# Reading an antibody interface with a HigA antidote protein

A helical tyrosine on the target meets the third hypervariable loop of both antibody chains, amid nonpolar side chains and several glutamates. The target is a HigA-family addiction module antidote protein from Bacteroidota, possibly a single domain of it, and the binder is an antibody Fv. Nothing here is measured; every structure and outcome is a computed prediction.

Target sequence: MANVFDKEGNEFRTPIAFHPGEFLLEEVEERGLKKTDFAKSIGMLPGNLSELFKGKRNINARIAVKLEIALGISAEYWLGLQSVYDLTIAREMEQV

Starting design: VH: EVTLKESGPALVKPTQTLTLTCTFSGFPLNDPVEKVGWIRQPPGKALEWLANIFASDVKVYNPSLKNRLTISKDTSKNQVVLTMTNMDPVDTATYYCARGIAFWFDVWGQGTMVTVSS VL: DIQMTQSPSSLSASVGDRVTITCLASEDKKQMVAWYQQKPGKAPKLLIYYADILESGVPSRFSGSGSGTDYTLTISSLQPEDFATYYCQQSRNDRLTFGGGTKVEIK

Predicted complex (target, then binder):
């Protein structure tokens, strides 16, 4: 959580932004899945999956469907996480 | 302006099937993260989520009630329908439909009270 | 499944008081928490989403905070129209759970 102040000294709070990769990493670890095996199961290079976990790669509709098939969690869930993240970041950038 | 309105019977006998219709307007239900959900509230008790249906027709149910619930939509009529089988007096509640964006419900119907008794 | 323990279940307060309501989750929610207000005989109304973002049209005296498992709704100066029941809500893997509610009553 970041604290920002306006010129009158009033505190702004900027939202904490969680990339969907953090939610995916948590799920993979909760299930005890090996990351390299999981990357293969969703047709993703291990390096690209690592970027996704680190928030350097975004989830698109194609990846979201593959996650749905692999984990039983809807593509809409993953796209929703991405949408909330993207909007949070975009709003933060407009304040700067 | 986004609105939703619940309709259905006010009284249902035990073991009967409840069918509720949500009629909505002001949004076409065509965005992938858009959904319509059903939530109920027994008198004096907390809210309980029942089911969601997304624009894509993906359906998600409360696991404790999954075998009793069916949700469907007809976007040409701006309607979402919830069916709940084998009603019991403990299912007496106000039933709401609501529009959701992502993971929250930003617009709610006024609710419809359903009483389950002999 | 995910539990949301909301406290207190009820409280009495006067106009002008600062009111704090807490939800404890059984897991780290990563800000996937919303807060709703419900007045008697009315539908719930979204106040706060993503733990701390104010819904459009909601007065600035409402704020959300928290991280991890601990989330808080604060009303900085209680107004007569704020006497209501408040619910937190979490989302995990397409499943939603509401807290038990906190009834805020006039003292």
């Amino acid at each position: 959580m970041a604290n920002v102040f306006d010129k009158e000294g009033n505190e702004f709070r900027t939202p904490i932004a969680f990339h969907p990769g953090e939610f995916l990493l948590e799920e993979v670890e909760e299930r005890g899945l090996k990351k390299t095996d999981f990357a293969k199961s969703i047709g993703m290079l291990p390096g690209n999956l690592s970027e996704l976990f680190k928030g350097k790669r975004n989830i698109n509709a194609r990846i979201a469907v593959k996650l749905e098939i692999a984990l039983g969690i809807s593509a809409e869930y993953w796209l929703g996480l991405q949408s909330v993240y993207d909007l949070t970041i975009a709003r933060e950038m407009e304040q700067v | 302006e986004v609105t939703l309105k619940e309709s259905g019977p006010a009284l249902v006998k035990p073991t009967q099937t409840l069918t509720l219709t949500c009629t909505f307007s002001g949004f076409p239900l065509n965005d992938p993260v858009e959904k319509v959900g059903w939530i109920r509230q027994p008198p004096g008790k907390a809210l309980e989520w029942l089911a969601n249906i997304f624009a894509s027709d993906v359906k998600v149910y409360n696991p404790s009630l999954k075998n009793r619930l069916t949700i469907s939509k007809d976007t040409s009529k701006n309607q979402v329908v919830l069916t709940m089988t084998n009603m019991d007096p403990v299912d007496t509640a106000t039933y709401y439909c609501a529009r959701g964006i992502a993971f929250w419900f930003d617009v709610w119907g006024q609710g419809t009270m359903v009483t389950v008794s002999s | 499944d995910i539990q949301m323990t909301q406290s207190p279940s009820s409280l009495s307060a006067s106009v002008g008081d600062r009111v704090t309501i807490t939800c404890l989750a059984s897991e780290d929610k990563k800000q996937m928490v919303a807060w709703y207000q419900q007045k008697p005989g009315k539908a719930p109304k979204l106040l706060i989403y993503y733990a701390d973002i104010l819904e459009s049209g909601v007065p600035s005296r409402f704020s959300g905070s928290g991280s991890g498992t601990d989330y808080t709704l604060t009303i900085s100066s209680l107004q007569p129209e704020d006497f209501a029941t408040y619910y937190c809500q979490q989302s995990r893997n397409d499943r939603l759970t509401f807290g038990g509610g906190t009834k805020v009553e006039i003292k």

Binder residues carry the prefix H: for the heavy chain or L: for the light chain, and target residues carry none. Numbering runs sequentially along each chain. Each candidate is compared with the template, meaning the best design so far.

## L:D52S

Problem: L:D52, in CDR-L2, only grazes the target's M1. Would you expect serine here to destabilise the complex?

Solution: No, the complex is likely stabilised, and L:D52S enters the template. The serine makes no lasting target contact, so the contacts do not explain the gain. Removing a negative charge may help against an acidic site.

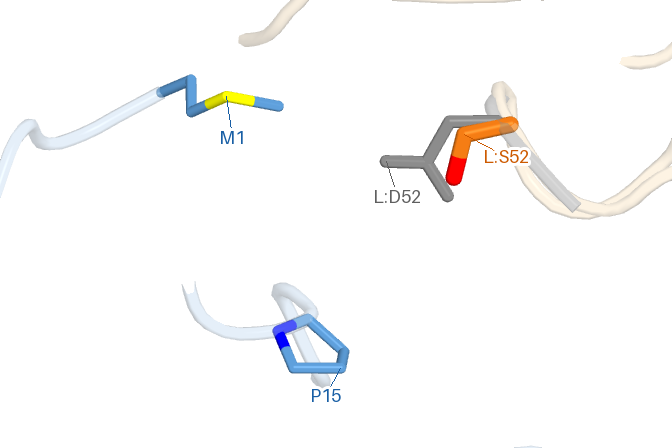
L:D52S with target M1 and P15, showing the old side chain in gray, the new one in orange and target residues in blue. These views use one predicted model apiece and draw its polar contacts as dashes; a bond that most other predictions lack is treated as absent in the text.

## L:Y50A

Problem: L:Y50, in CDR-L2, lies against A17 and V84 and hydrogen-bonds to the backbone of F18. Is the alanine candidate predicted to bind less well than the template?

Solution: Yes, less well, so tyrosine stays. Alanine hardly reaches V84 and loses the other contacts. It is probably too small to cover this nonpolar patch.

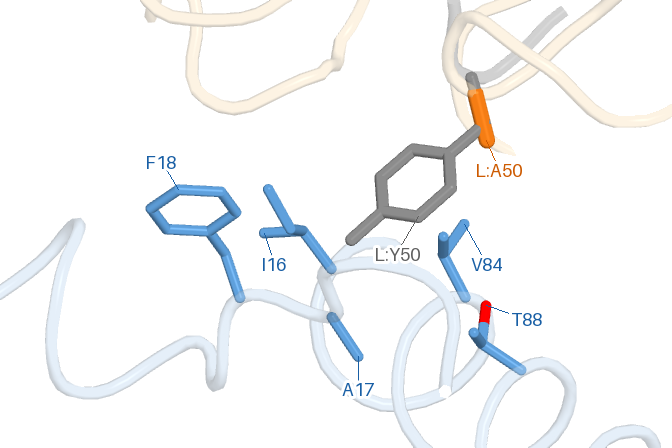
L:Y50A with target I16, A17, F18, V84 and T88.

## H:V58S

Problem: H:V58, in CDR-H2, rests against E76. Comment on whether serine favours or disfavours binding.

Solution: It is predicted to do neither, and the template keeps valine. Serine hydrogen-bonds to E76. Elsewhere, L:E27 leaves the like-charged E26, and L:D94 loses its packing against Y77. These gains and losses may cancel.

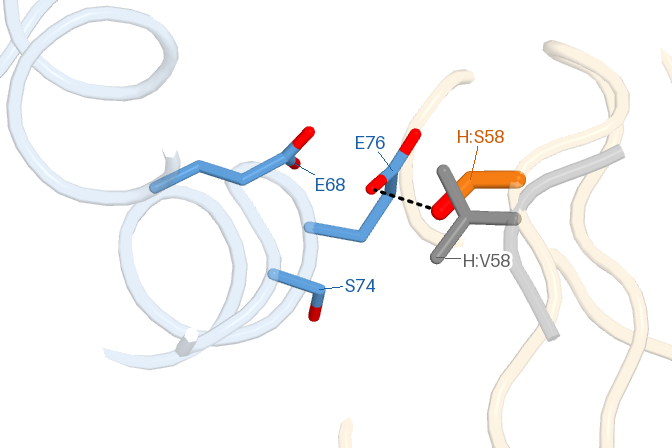
H:V58S with target E68, S74 and E76.

## L:R92G

Problem: L:R92, in CDR-L3, forms salt bridges with the target's E27 and E30. You need a binder at least as good as the template. Does the glycine candidate clear that bar?

Solution: No, it is predicted to fall short. Glycine only brushes Y77, and both salt bridges disappear. The likely cost is the positive charge that complements this acidic helix, though added loop flexibility may contribute.

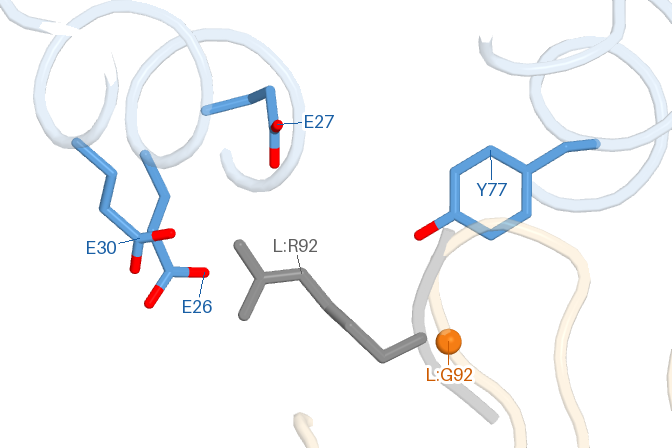
L:R92G with target E26, E27, E30 and Y77.

## H:A102V

Problem: H:A102, in CDR-H3, makes marginal contact with V84. Would you expect valine to destabilise the complex?

Solution: No, stability likely stays about the same, and the template is unchanged. Valine packs against E76 and Y77, but H:V33 loses L79, H:F103 loses V84 and L:Y50 loses A17. The new packing seems to be offset by these losses.

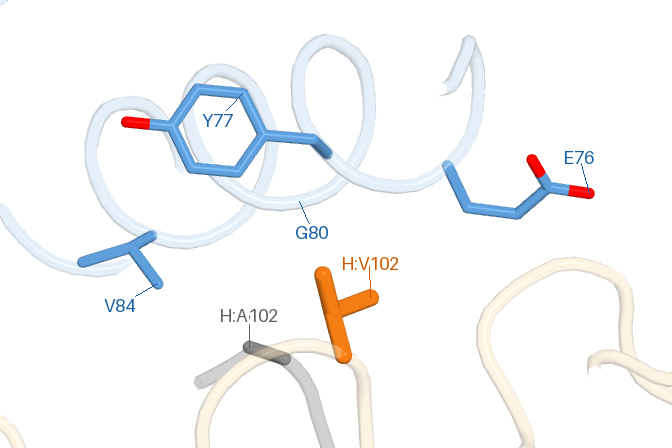
H:A102V with target E76, Y77, G80 and V84.

## L:D94N

Problem: L:D94, in CDR-L3, hydrogen-bonds to both the backbone and side chain of S74 and leans on Y77. Is the asparagine candidate predicted to bind less well than the template?

Solution: Yes, far less well. The candidate cannot be placed reliably on the target, so its contacts are unknown. Asparagine keeps the size of aspartate but loses the charge and trades an acceptor oxygen for a donor group, which suggests that S74 calls for a carboxylate.

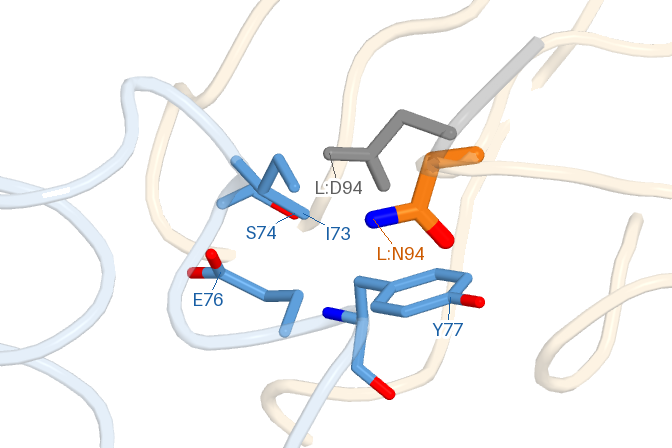
L:D94N laid onto the template's pose, with target I73, S74, E76 and Y77.

## L:K30Y

Problem: L:K30, in CDR-L1, lies along F18, E22 and F23 and forms a salt bridge with E26. Comment on whether tyrosine favours or disfavours binding.

Solution: It strongly disfavours predicted binding. Tyrosine keeps those neighbours but meets E26 through packing and a hydrogen bond. L:K29 picks up a salt bridge to E26, while L:R92 loses its bridge to the target's E27. The bulky, neutral ring may upset the surrounding charge pairs, although the contacts do not fully explain so large a loss.

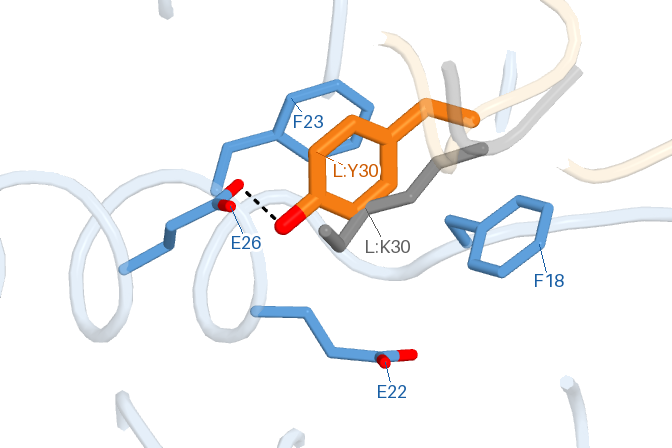
L:K30Y with target F18, E22, F23 and E26.

## L:Q31I

Problem: L:Q31, in CDR-L1, sits against F18. With the template as the bar, does the isoleucine candidate clear it?

Solution: Yes, it is predicted to surpass it by a wide margin, and L:Q31I joins the template. Isoleucine itself only skims F23, but its neighbours rearrange. L:K29 gains packing against E26 and a salt bridge to E30, L:K30 exchanges its E26 salt bridge for a hydrogen bond from its own backbone, and L:E27 moves away from E26. The benefit is probably indirect, arising from how the loop sits against the acidic helix.

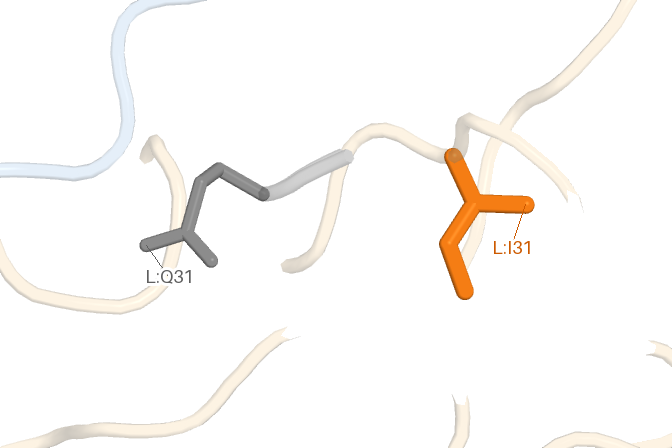
L:Q31I with the old binder laid onto the new pose and no target residue near enough to draw.

## H:S56H

Problem: H:S56, in CDR-H2, hydrogen-bonds to E76. Would you expect histidine to destabilise the complex?

Solution: No, stability is likely much the same, and serine is retained. Histidine makes only glancing contact with E76. The lost hydrogen bond appears to be worth little, perhaps because water can replace it.

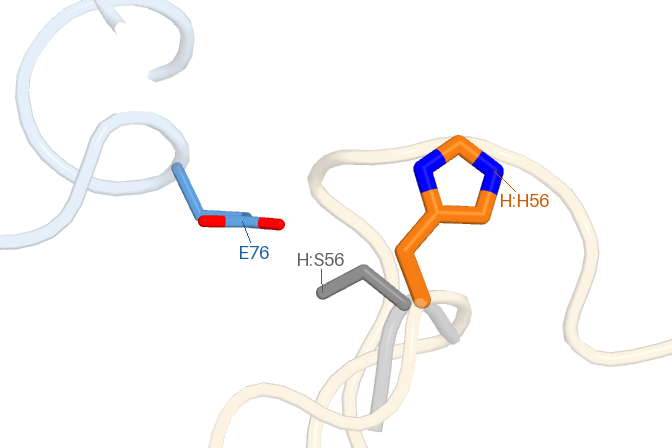
H:S56H with target E76.

## L:M32F

Problem: L:M32, in CDR-L1, nestles among F23, L81 and V84. Is the phenylalanine candidate predicted to bind less well than the template?

Solution: Yes, much less well. The ring reaches F23 and L81 but not V84, and packing is lost between H:V33 and L79 and between L:D94 and S74. A rigid ring probably cannot adapt to this spot as flexible methionine does, and so shifts the wider interface.

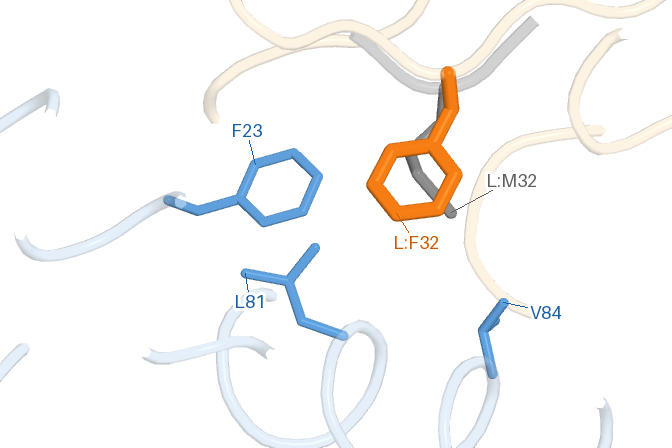
L:M32F with target F23, L81 and V84.

## L:M32W

Problem: The template still has L:M32 against F23, L81 and V84. Comment on whether tryptophan favours or disfavours binding.

Solution: It is predicted to disfavour binding heavily. Tryptophan keeps those partners and adds I16, yet H:V33 loses G80, H:W104 loses V84 and L:Y50 loses A17. Both aromatic substitutions disturb other contacts, suggesting that shape limits what fits here.

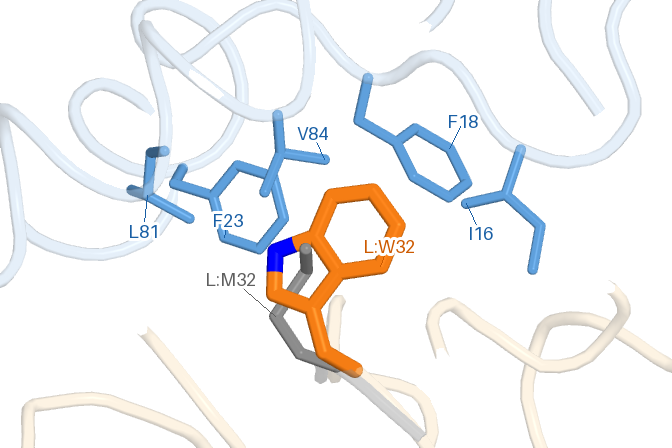
L:M32W with target I16, F18, F23, L81 and V84.

## L:N93E

Problem: L:N93, in CDR-L3, hydrogen-bonds to the target's E27, touches I73 and bonds to Y77 through its own backbone. You need to match the template or better it. Does the glutamate candidate qualify?

Solution: No, its predicted binding falls short. Glutamate packs against I73 and Y77 but puts a negative charge beside the target's E27, and L:D94 loses its bond to the S74 backbone. Replacing a hydrogen bond with repulsion is the likely cause.

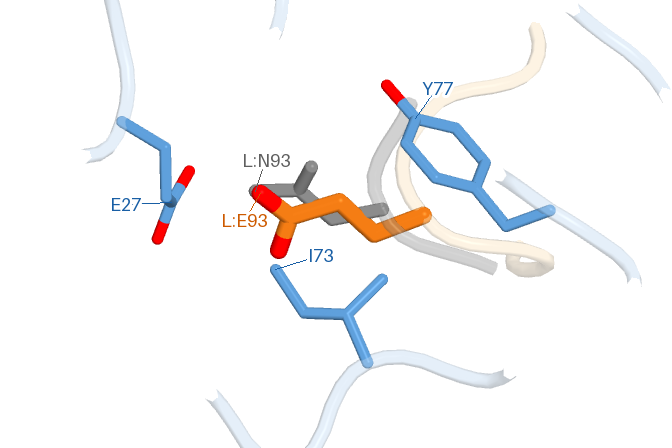
L:N93E with target E27, I73 and Y77.

## L:D94L

Problem: L:D94 hydrogen-bonds to the backbone and side chain of S74 and packs against S74 and Y77. Would you expect leucine to destabilise the complex?

Solution: Yes, the complex is likely destabilised severely, and no dependable binding geometry emerges. A leucine side chain cannot form hydrogen bonds. Together with asparagine, it points to a specific need for the carboxylate.

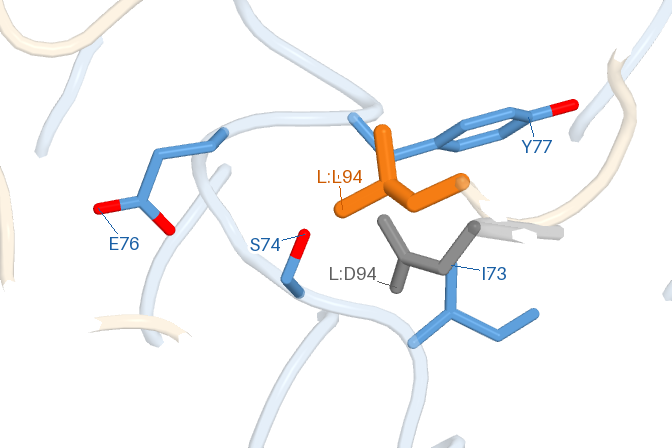
L:D94L laid onto the template's pose, with target I73, S74, E76 and Y77.

## L:Y50V

Problem: In the current template, L:Y50 contacts A17, V84 and T88 and hydrogen-bonds to the backbones of I16 and F18. Is the valine candidate predicted to bind less well?

Solution: No, about as well, though the template keeps tyrosine. Valine retains only the packing against V84. Since alanine hardly reaches that residue and fares worse, nonpolar contact with V84 may matter more than the hydrogen bonds.

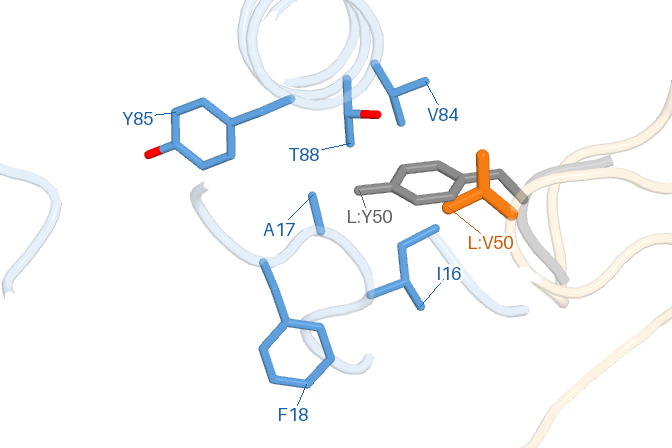
L:Y50V with target I16, A17, F18, V84, Y85 and T88.

## H:A102V

Problem: H:A102 still only grazes V84, but the template now includes L:Q31I. Comment on whether valine favours or disfavours binding in this setting.

Solution: It favours predicted binding, and H:A102V is carried forward. Valine again packs against E76 and Y77, this time without losses elsewhere. The pose that accompanies L:Q31I may accommodate it better, so a substitution that is neutral in one background can be worth retesting in another.

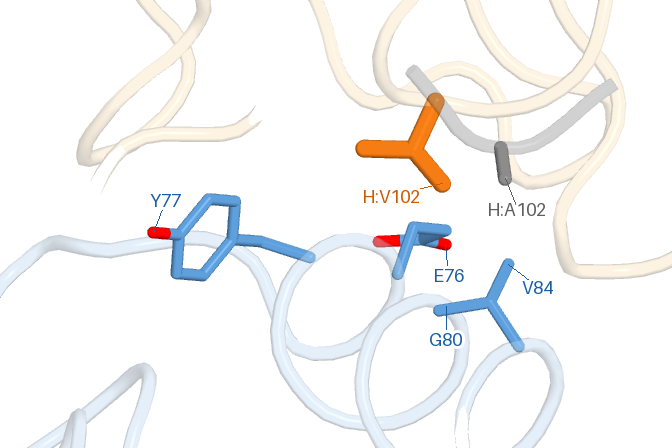
H:A102V with target E76, Y77, G80 and V84.

## L:Y50R

Problem: L:Y50 now rests on A17, V84 and T88 and bonds to the F18 backbone. You need a binder no worse than the template. Does the arginine candidate clear that bar?

Solution: No, it is expected to fall short. Arginine contacts I16, V84 and T88 and hydrogen-bonds to T88, but H:W104 loses V84 and L:M32 loses F23 and L81. A long, charged side chain seems to disrupt the neighbouring nonpolar packing.

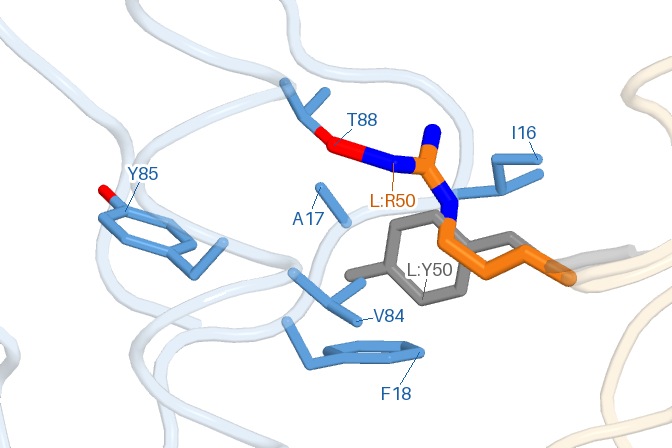
L:Y50R with target I16, A17, F18, V84, Y85 and T88.

## L:K29G

Problem: L:K29, in CDR-L1, lies against E26 and forms a salt bridge with E30. Would you expect glycine to destabilise the complex?

Solution: Yes, the complex is likely destabilised. Glycine scarcely contacts E26 and cannot pair with E30. As at L:R92, removing a positive side chain from the acidic helix probably accounts for the loss.

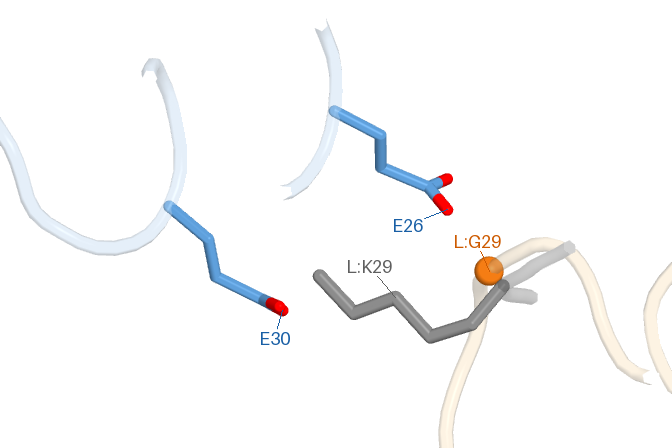
L:K29G with target E26 and E30.

## H:V102T

Problem: H:V102, in CDR-H3, presses against E76 and Y77. Is the threonine candidate predicted to bind less well than the template?

Solution: Yes, less well, so valine stays. Threonine contacts G80 instead. The two side chains have similar shapes, but a hydroxyl in place of a methyl presumably suits the Y77 ring less and costs more to bury.

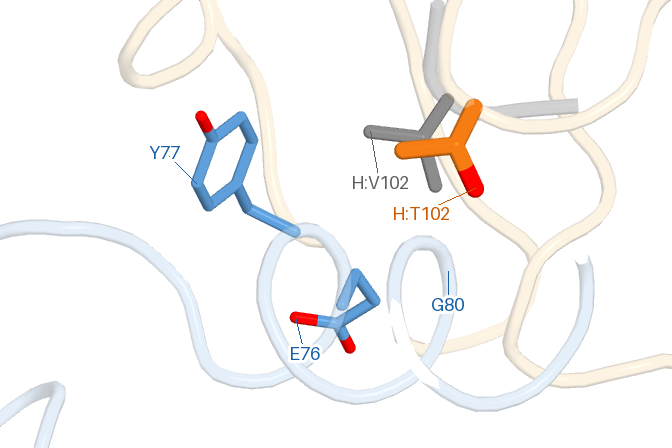
H:V102T with target E76, Y77 and G80.

## L:D52S/L:Q31I/H:A102V

The best design overall carries L:D52S/L:Q31I/H:A102V. It is predicted to bind far better than the starting design, and its interface is modelled with confidence.

Final design: VH: EVTLKESGPALVKPTQTLTLTCTFSGFPLNDPVEKVGWIRQPPGKALEWLANIFASDVKVYNPSLKNRLTISKDTSKNQVVLTMTNMDPVDTATYYCARGIVFWFDVWGQGTMVTVSS VL: DIQMTQSPSSLSASVGDRVTITCLASEDKKIMVAWYQQKPGKAPKLLIYYASILESGVPSRFSGSGSGTDYTLTISSLQPEDFATYYCQQSRNDRLTFGGGTKVEIK

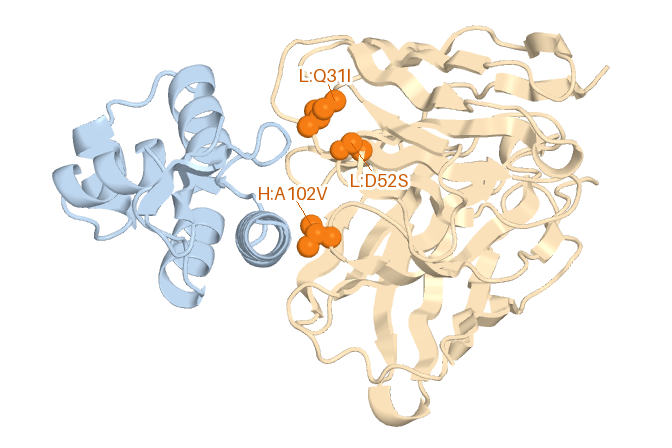
The whole final complex, with the target in pale blue, the binder in pale orange and the side chains that differ from the start as orange spheres.

## What this target wants from a binder

At the loop residue S74, the predictions strongly favour the carboxylate of L:D94. Along the acidic helix bearing E26, E27 and E30, they favour positive side chains at L:K29, L:K30 and L:R92, with a neutral hydrogen-bonding partner at L:N93.

On the nonpolar surface formed by F23, L81 and V84, they favour flexible methionine at L:M32 and an uncharged side chain at L:Y50 that is large enough to reach V84, either tyrosine or valine. Isoleucine at L:I31 appears to help through its neighbours, and with it in place, nonpolar H:V102 suits the patch at E76 and Y77. H:F103 spans Y77, G80, L81 and V84, although no candidate tests its importance. Serine is preferred to aspartate at L:S52, while H:S56 and H:V58 tolerate the substitutions tried.

The predictions argue against aromatic rings at L:K30 or L:M32, alanine or arginine at L:Y50, threonine at H:V102 and any loss of the L:D94 carboxylate. Facing the acidic helix, they favour keeping the positive charges and adding no negative one.